# Minibinder variants against a putative *Haemophilus influenzae* epimerase

A helical tyrosine, flanked by leucines, an alanine and charged side chains, marks the binding site on the putative N-acetylmannosamine-6-phosphate 2-epimerase of *Haemophilus influenzae*. All structures and binding effects here are computed predictions, not experimental findings.

Target sequence: MSKLSYQEVLSQIQYGLISSCQPVDDGPMDKPEIVSAMAQASVMGGRSGLRIEGVDNLKATRPFVNVPIIGIVKRDLPDSPVRITPFLQDIEDLANAGADIIAVDGTSRPRPVDIESAVKKIHEMGCLAMADCSNLEEGLYCKALGFDIVGSTMSGYTGGAVPEEPDYQLVKDLKSAGCFVMAEGRYNTPELAKVAIEIGADCVTVGSALTRLEHIVSWFANSVKSAR

Starting 75-residue minibinder: VSYEEFYFSEAFRQERVKFIKELARRLLEKRAGELSPEVLRELLEAQAAGLLEEEGPFSNEEFRRLIRLFKKVFQ

That tyrosine, target Y141, meets L23 from the binder's second helix and F70 and F74 from its fourth. The second helix also runs across target L140, K143 and A144, while binder R26 and K71 form salt bridges with target E137 and D114, respectively. Each mutant is built on the running best, initially this design.

## F19S and F74I

In the F19S/F74I mutant, the predicted interaction with the target is weakened. S19, on the second helix, hydrogen bonds to the backbone of target L140 but loses the ring's reach to G178 and C179. I74 stays against target E137 and Y141 and makes a backbone hydrogen bond to S108. The new bonds may not repay the lost aromatic surface, and neither edit is kept.

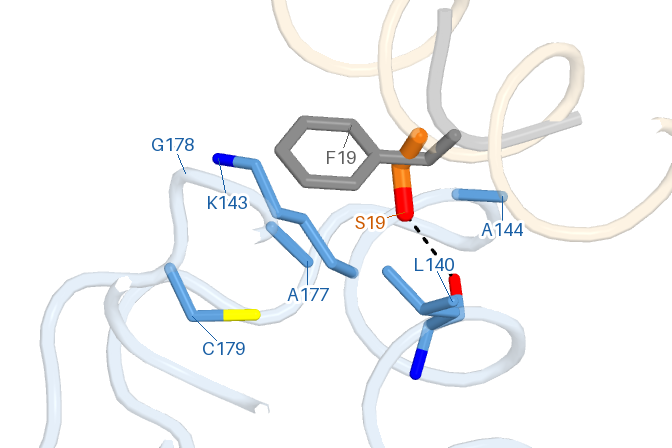
F19S is shown near target L140, K143 and A144, with the old side chain gray, the new one orange and target residues blue. Here and below, any dashes link polar atoms that lie close in one sampled model; the text counts only contacts that most of the models share.

## F19A, E22L and I67V

As for F19A, E22L and I67V, the binder ends up binding slightly better in the model. A19 retains target L140 and K143, while V67 on the fourth helix only grazes the surface where I67 met A144 and L145. L22 keeps the glutamate's contact with target L140 and adds A177. Leucine plausibly suits this nonpolar patch, although no edit is isolated. This mutant becomes the running best.

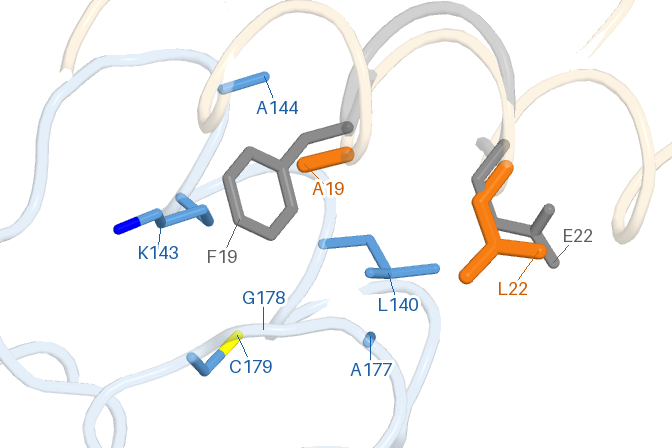
F19A and E22L are shown with target L140, K143, A144 and A177.

## L22I and F74M

Predicted binding by the L22I/F74M mutant resembles that of the running best, which stays in place. I22 covers target L140 and A177 just as leucine does. The flexible M74 keeps target E137 and Y141, reaches E138 and bonds to S108 through its backbone, with no evident net benefit.

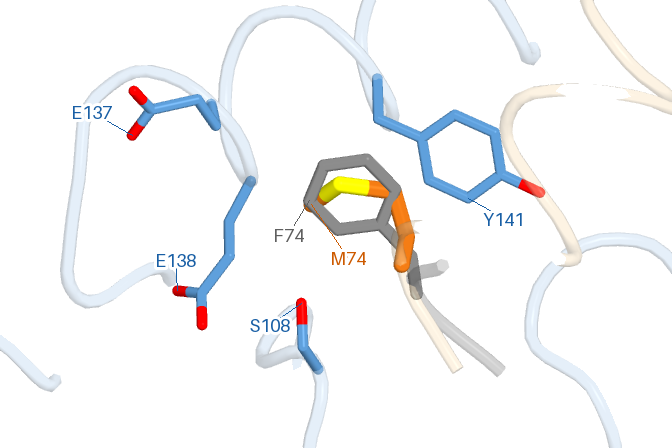
F74M is shown with target S108, E137, E138 and Y141.

## L23M and F74N

With L23M and F74N, the binder is expected to bind far less tightly. Both positions lose target E137, the small, polar N74 also loses S108, and the binder shifts on the target. Thinner nonpolar cover around Y141 is a likely cause, though either edit could be responsible. Both are dropped.

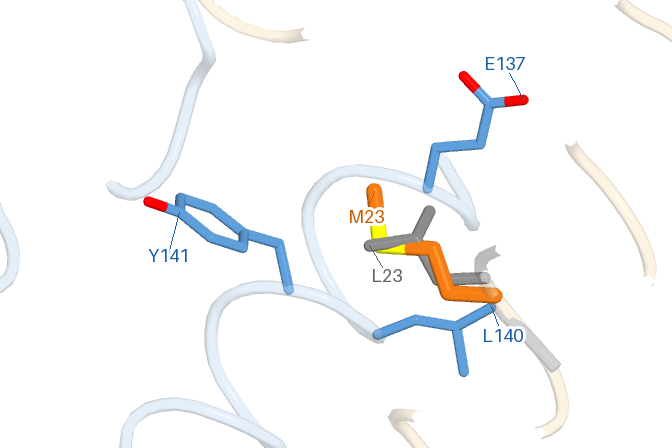
L23M is shown with target E137, L140 and Y141.

## Y3V and R16F

In the Y3V/R16F mutant, the modelled interaction is greatly weakened, and the binder cannot be placed reliably. In the running best, Y3 on the first helix touches target Y6 and hydrogen bonds to H123, while R16 on the second bonds to the backbone of target A144. Neither new side chain can make such bonds, which may explain the loss. The edits are discarded.

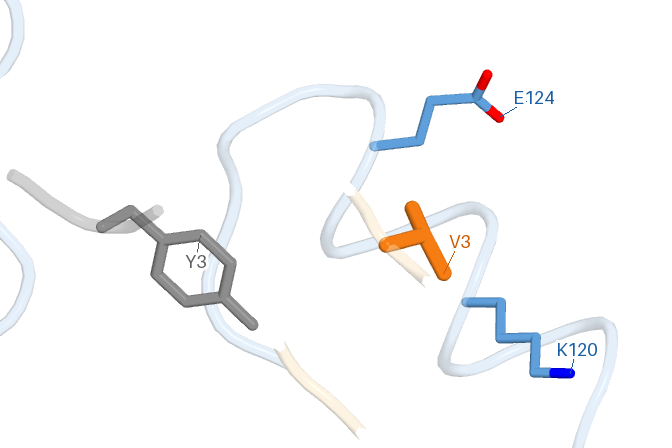
Y3V is shown near target K120 and E124, with the old binder laid onto the new pose.

## Y3L and Y7N

As for Y3L and Y7N, the binder is predicted to bind about as well as before. L3 gives up the hydrogen bond to target H123 but lies against Y6, G126, C127 and L128. Binder N7 now bonds to H123, which Y7 simply touched. These first-helix changes may offset each other, and neither is carried forward.

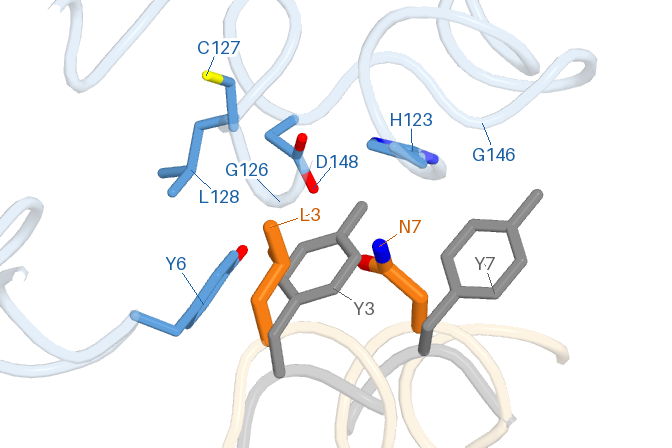
Y3L and Y7N are shown with target Y6, H123, G126, C127 and L128.

## V1M and F6R

Computed binding by the V1M/F6R mutant slightly surpasses that of the running best. R6 preserves the phenylalanine's contact with target Y6 and adds a salt bridge to D148, whereas the terminal M1, like valine, only brushes the target. The charge pair is the more plausible contributor, but the edits are not separated. Both enter the running best.

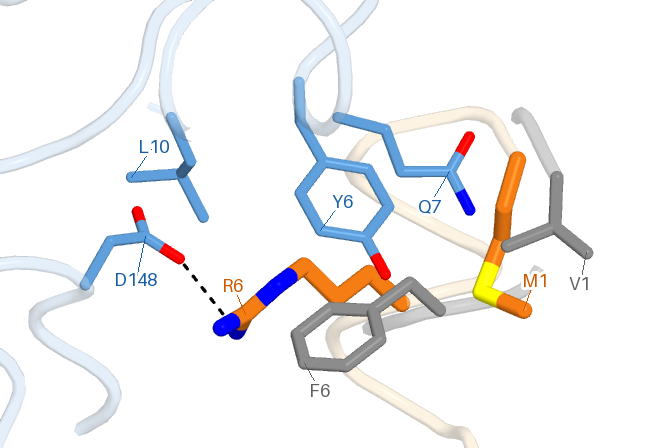
F6R and V1M are shown with target Y6, Q7, L10 and D148.

## L22Q and K71Y

With L22Q and K71Y, the binder is expected to bind about as tightly. Q22 keeps target L140 and A177 and adds a hydrogen bond to the A177 backbone. Y71, on the fourth helix, still touches target D114 but lacks the charge for a salt bridge. One polar interaction may compensate for the other, and the running best is unchanged.

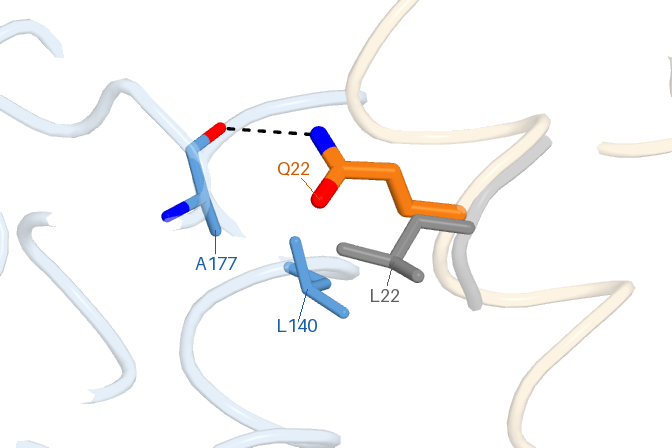
L22Q is shown with target L140 and A177.

## R6Y and F74M

In the R6Y/F74M mutant, the predicted interaction is slightly weakened. The binder's new Y6 rests against the target's Y6 but forfeits the salt bridge to D148. M74 again replaces a flat ring beside target Y141 with a flexible chain that reaches E138. Either change could carry the cost, and the pair is set aside.

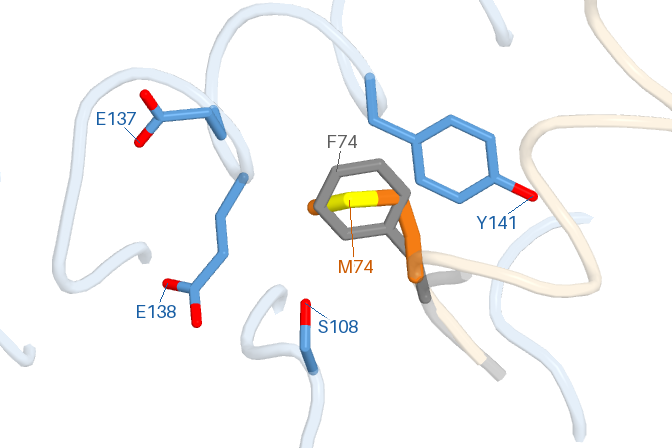
F74M appears beside target S108, E137, E138 and Y141.

## Y7T and L22Y

As for Y7T and L22Y, the binder ends up binding worse in the model. Y7 lightly touches target H123, L145 and G146, whereas the shorter T7 skims only H123. Y22 meets the same L140 and A177 as leucine, so its bulk finds no new partner. The contacts do not single out a cause, and neither edit is kept.

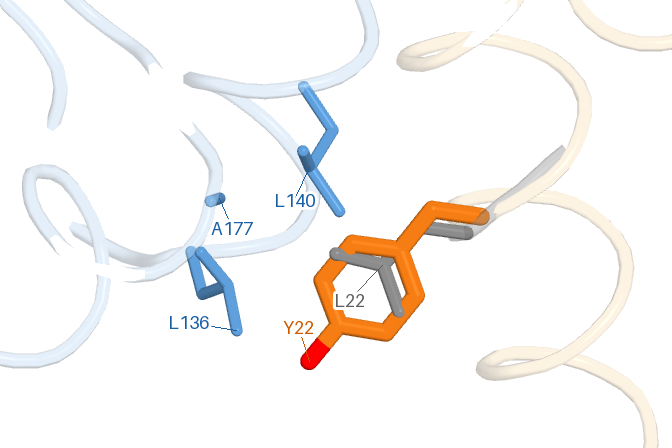
L22Y is shown with target L136, L140 and A177.

## K18M and R26V

Predicted binding by the K18M/R26V mutant is close to that of the running best, which is retained. On the second helix, M18 loses the lysine's faint contact with target S176, A177 and G178. V26 touches target E137 but gives up the salt bridge and the contact with L136, suggesting that this charge pair is dispensable.

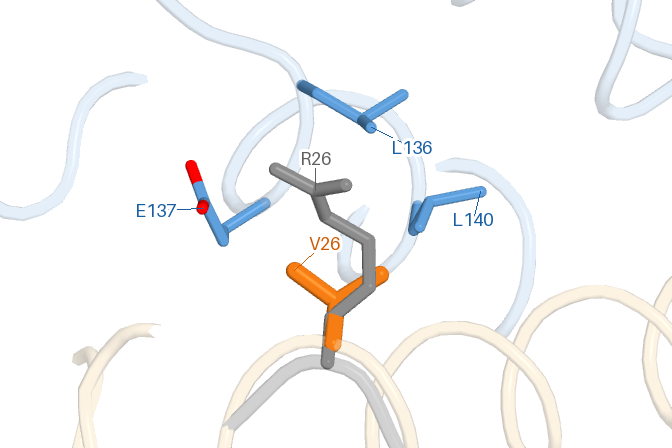
R26V is shown with target L136, E137 and L140.

## E4N and R6Y

With E4N and R6Y, the binder is expected to bind more tightly. Position 4 makes no lasting target contact before or after. Binder Y6 trades the D148 salt bridge for a hydrogen bond to target Y6, and binder Y7 now hydrogen bonds to D148, perhaps filling the arginine's role. R6Y fares slightly worse alongside F74M, where these bonds are not seen, so the accompanying edit appears to matter. This mutant becomes the running best.

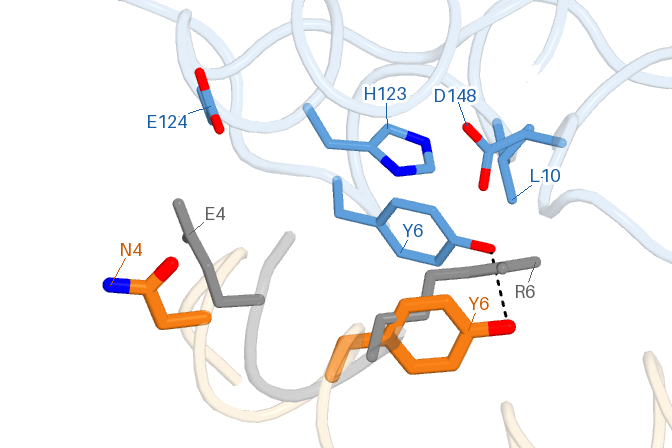
R6Y and E4N are shown with target Y6, H123 and D148.

## A46F and F74M

In the A46F/F74M mutant, the computed interaction is slightly weakened. Position 46, on the third helix, has no stable target contact with either side chain. M74 gains target E138 but loses S108, making it the likelier source of the small decline. Neither edit is adopted.

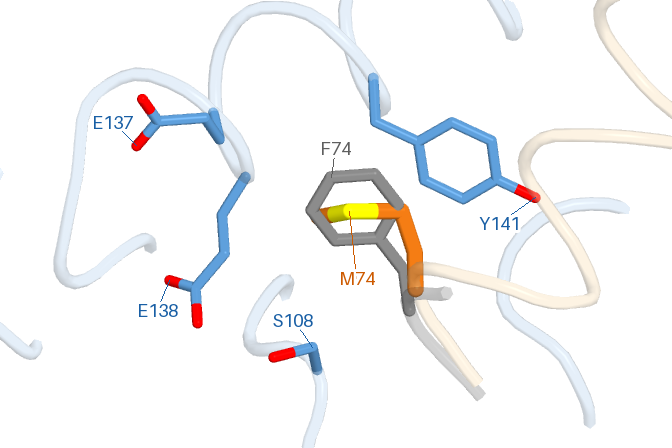
F74M is drawn among target S108, E137, E138 and Y141.

## V39A, F70V and F74M

As for V39A, F70V and F74M, the binder is predicted to bind worse. Position 39, on the third helix, remains off the interface. V70 and M74 still touch target Y141, but both rings that met it are gone, and binder R26 loses its salt bridge to target E137. Reduced aromatic packing is a reasonable explanation, and the running best stands.

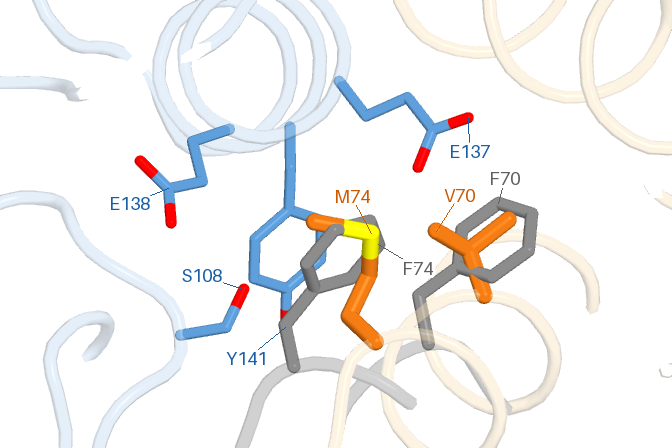
F74M and F70V are shown with target S108, E137, E138 and Y141.

## E29K and F74L

Modelled binding by the E29K/F74L mutant trails that of the running best. L74 keeps target E137 and Y141 and makes a backbone hydrogen bond to S108, yet may fit less well than a ring. Position 29, on the second helix, has no persistent target contact, but nearby R31 loses its salt bridge to target E137, so the charge reversal could act indirectly. Both edits are dropped.

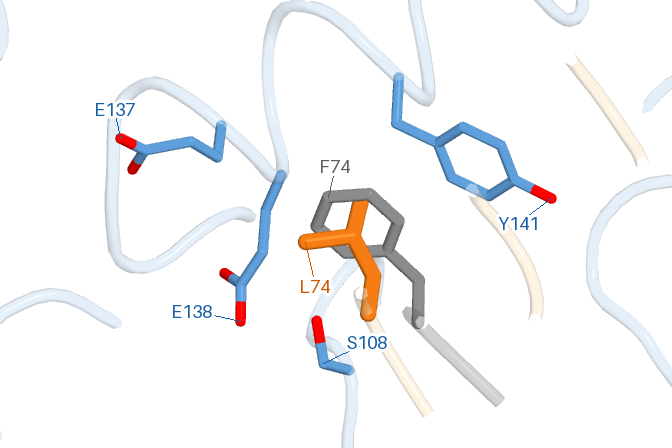
F74L is shown with target S108, E137, E138 and Y141.

## K18R and F74M

With K18R and F74M, the binder is expected to bind less tightly. Neither lysine nor arginine at position 18 engages the target consistently here. M74 adds target E138 and a backbone bond to S108, while binder R16 loses its hydrogen bond to target A144 and K71 its salt bridge to target E116. These distant losses may compound the removal of the ring, and the edits are not kept.

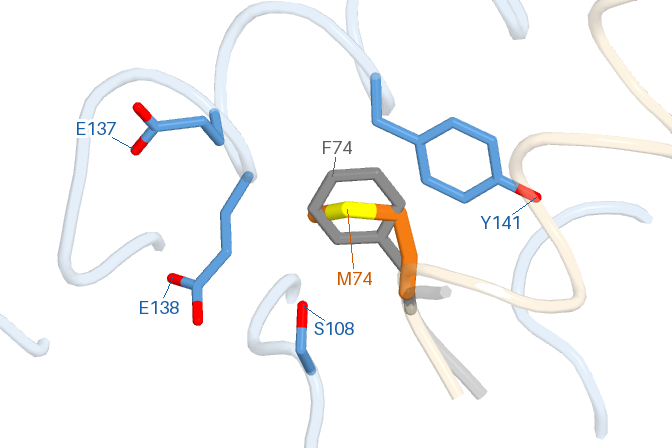
F74M is displayed against target S108, E137, E138 and Y141.

## The design with V1M, E4N, F6Y, F19A, E22L and I67V

The best design overall is the E4N/R6Y mutant. It is predicted to bind far better than the start, and its interface is modelled with confidence.

Final sequence: MSYNEYYFSEAFRQERVKAIKLLARRLLEKRAGELSPEVLRELLEAQAAGLLEEEGPFSNEEFRRLVRLFKKVFQ

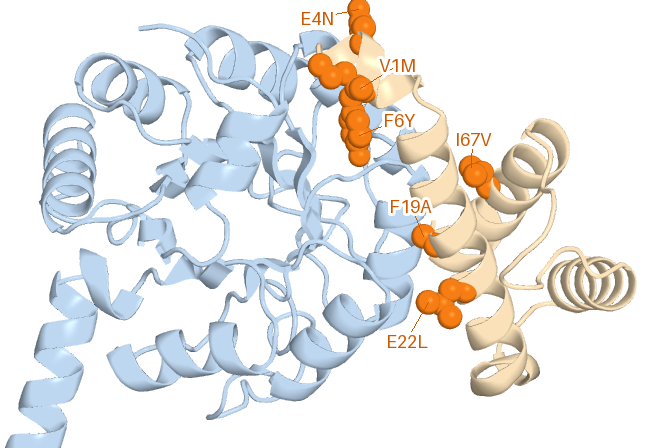
The final complex is shown with the target pale blue, the binder pale orange and side chains that differ from the start as orange spheres.

## What the predictions favor

The predictions favor nonpolar cover around target Y141, supplied by binder L23, F70 and F74. No mutant replacing F74 improves on the running best, although each carries other edits. Along the second helix, a small A19 suffices beside target K143 and A144, and a medium-sized residue at position 22 suits L140 and A177, with leucine, isoleucine and glutamine all appearing acceptable.

Around this core, the favored side chains make polar interactions. Binder Y6 and Y7 hydrogen bond to target Y6, H123 and D148, and binder R16 to the backbone of target A144. Binder E15, R26, R31 and K71 supply salt bridges, though R26 appears replaceable, and position 3 accommodates tyrosine or leucine.

The combinations most strongly disfavored are Y3V with R16F and L23M with F74N. The predictions also argue against stripping the rings from around target Y141, and against pairing a short threonine at binder position 7 with a bulky tyrosine at 22.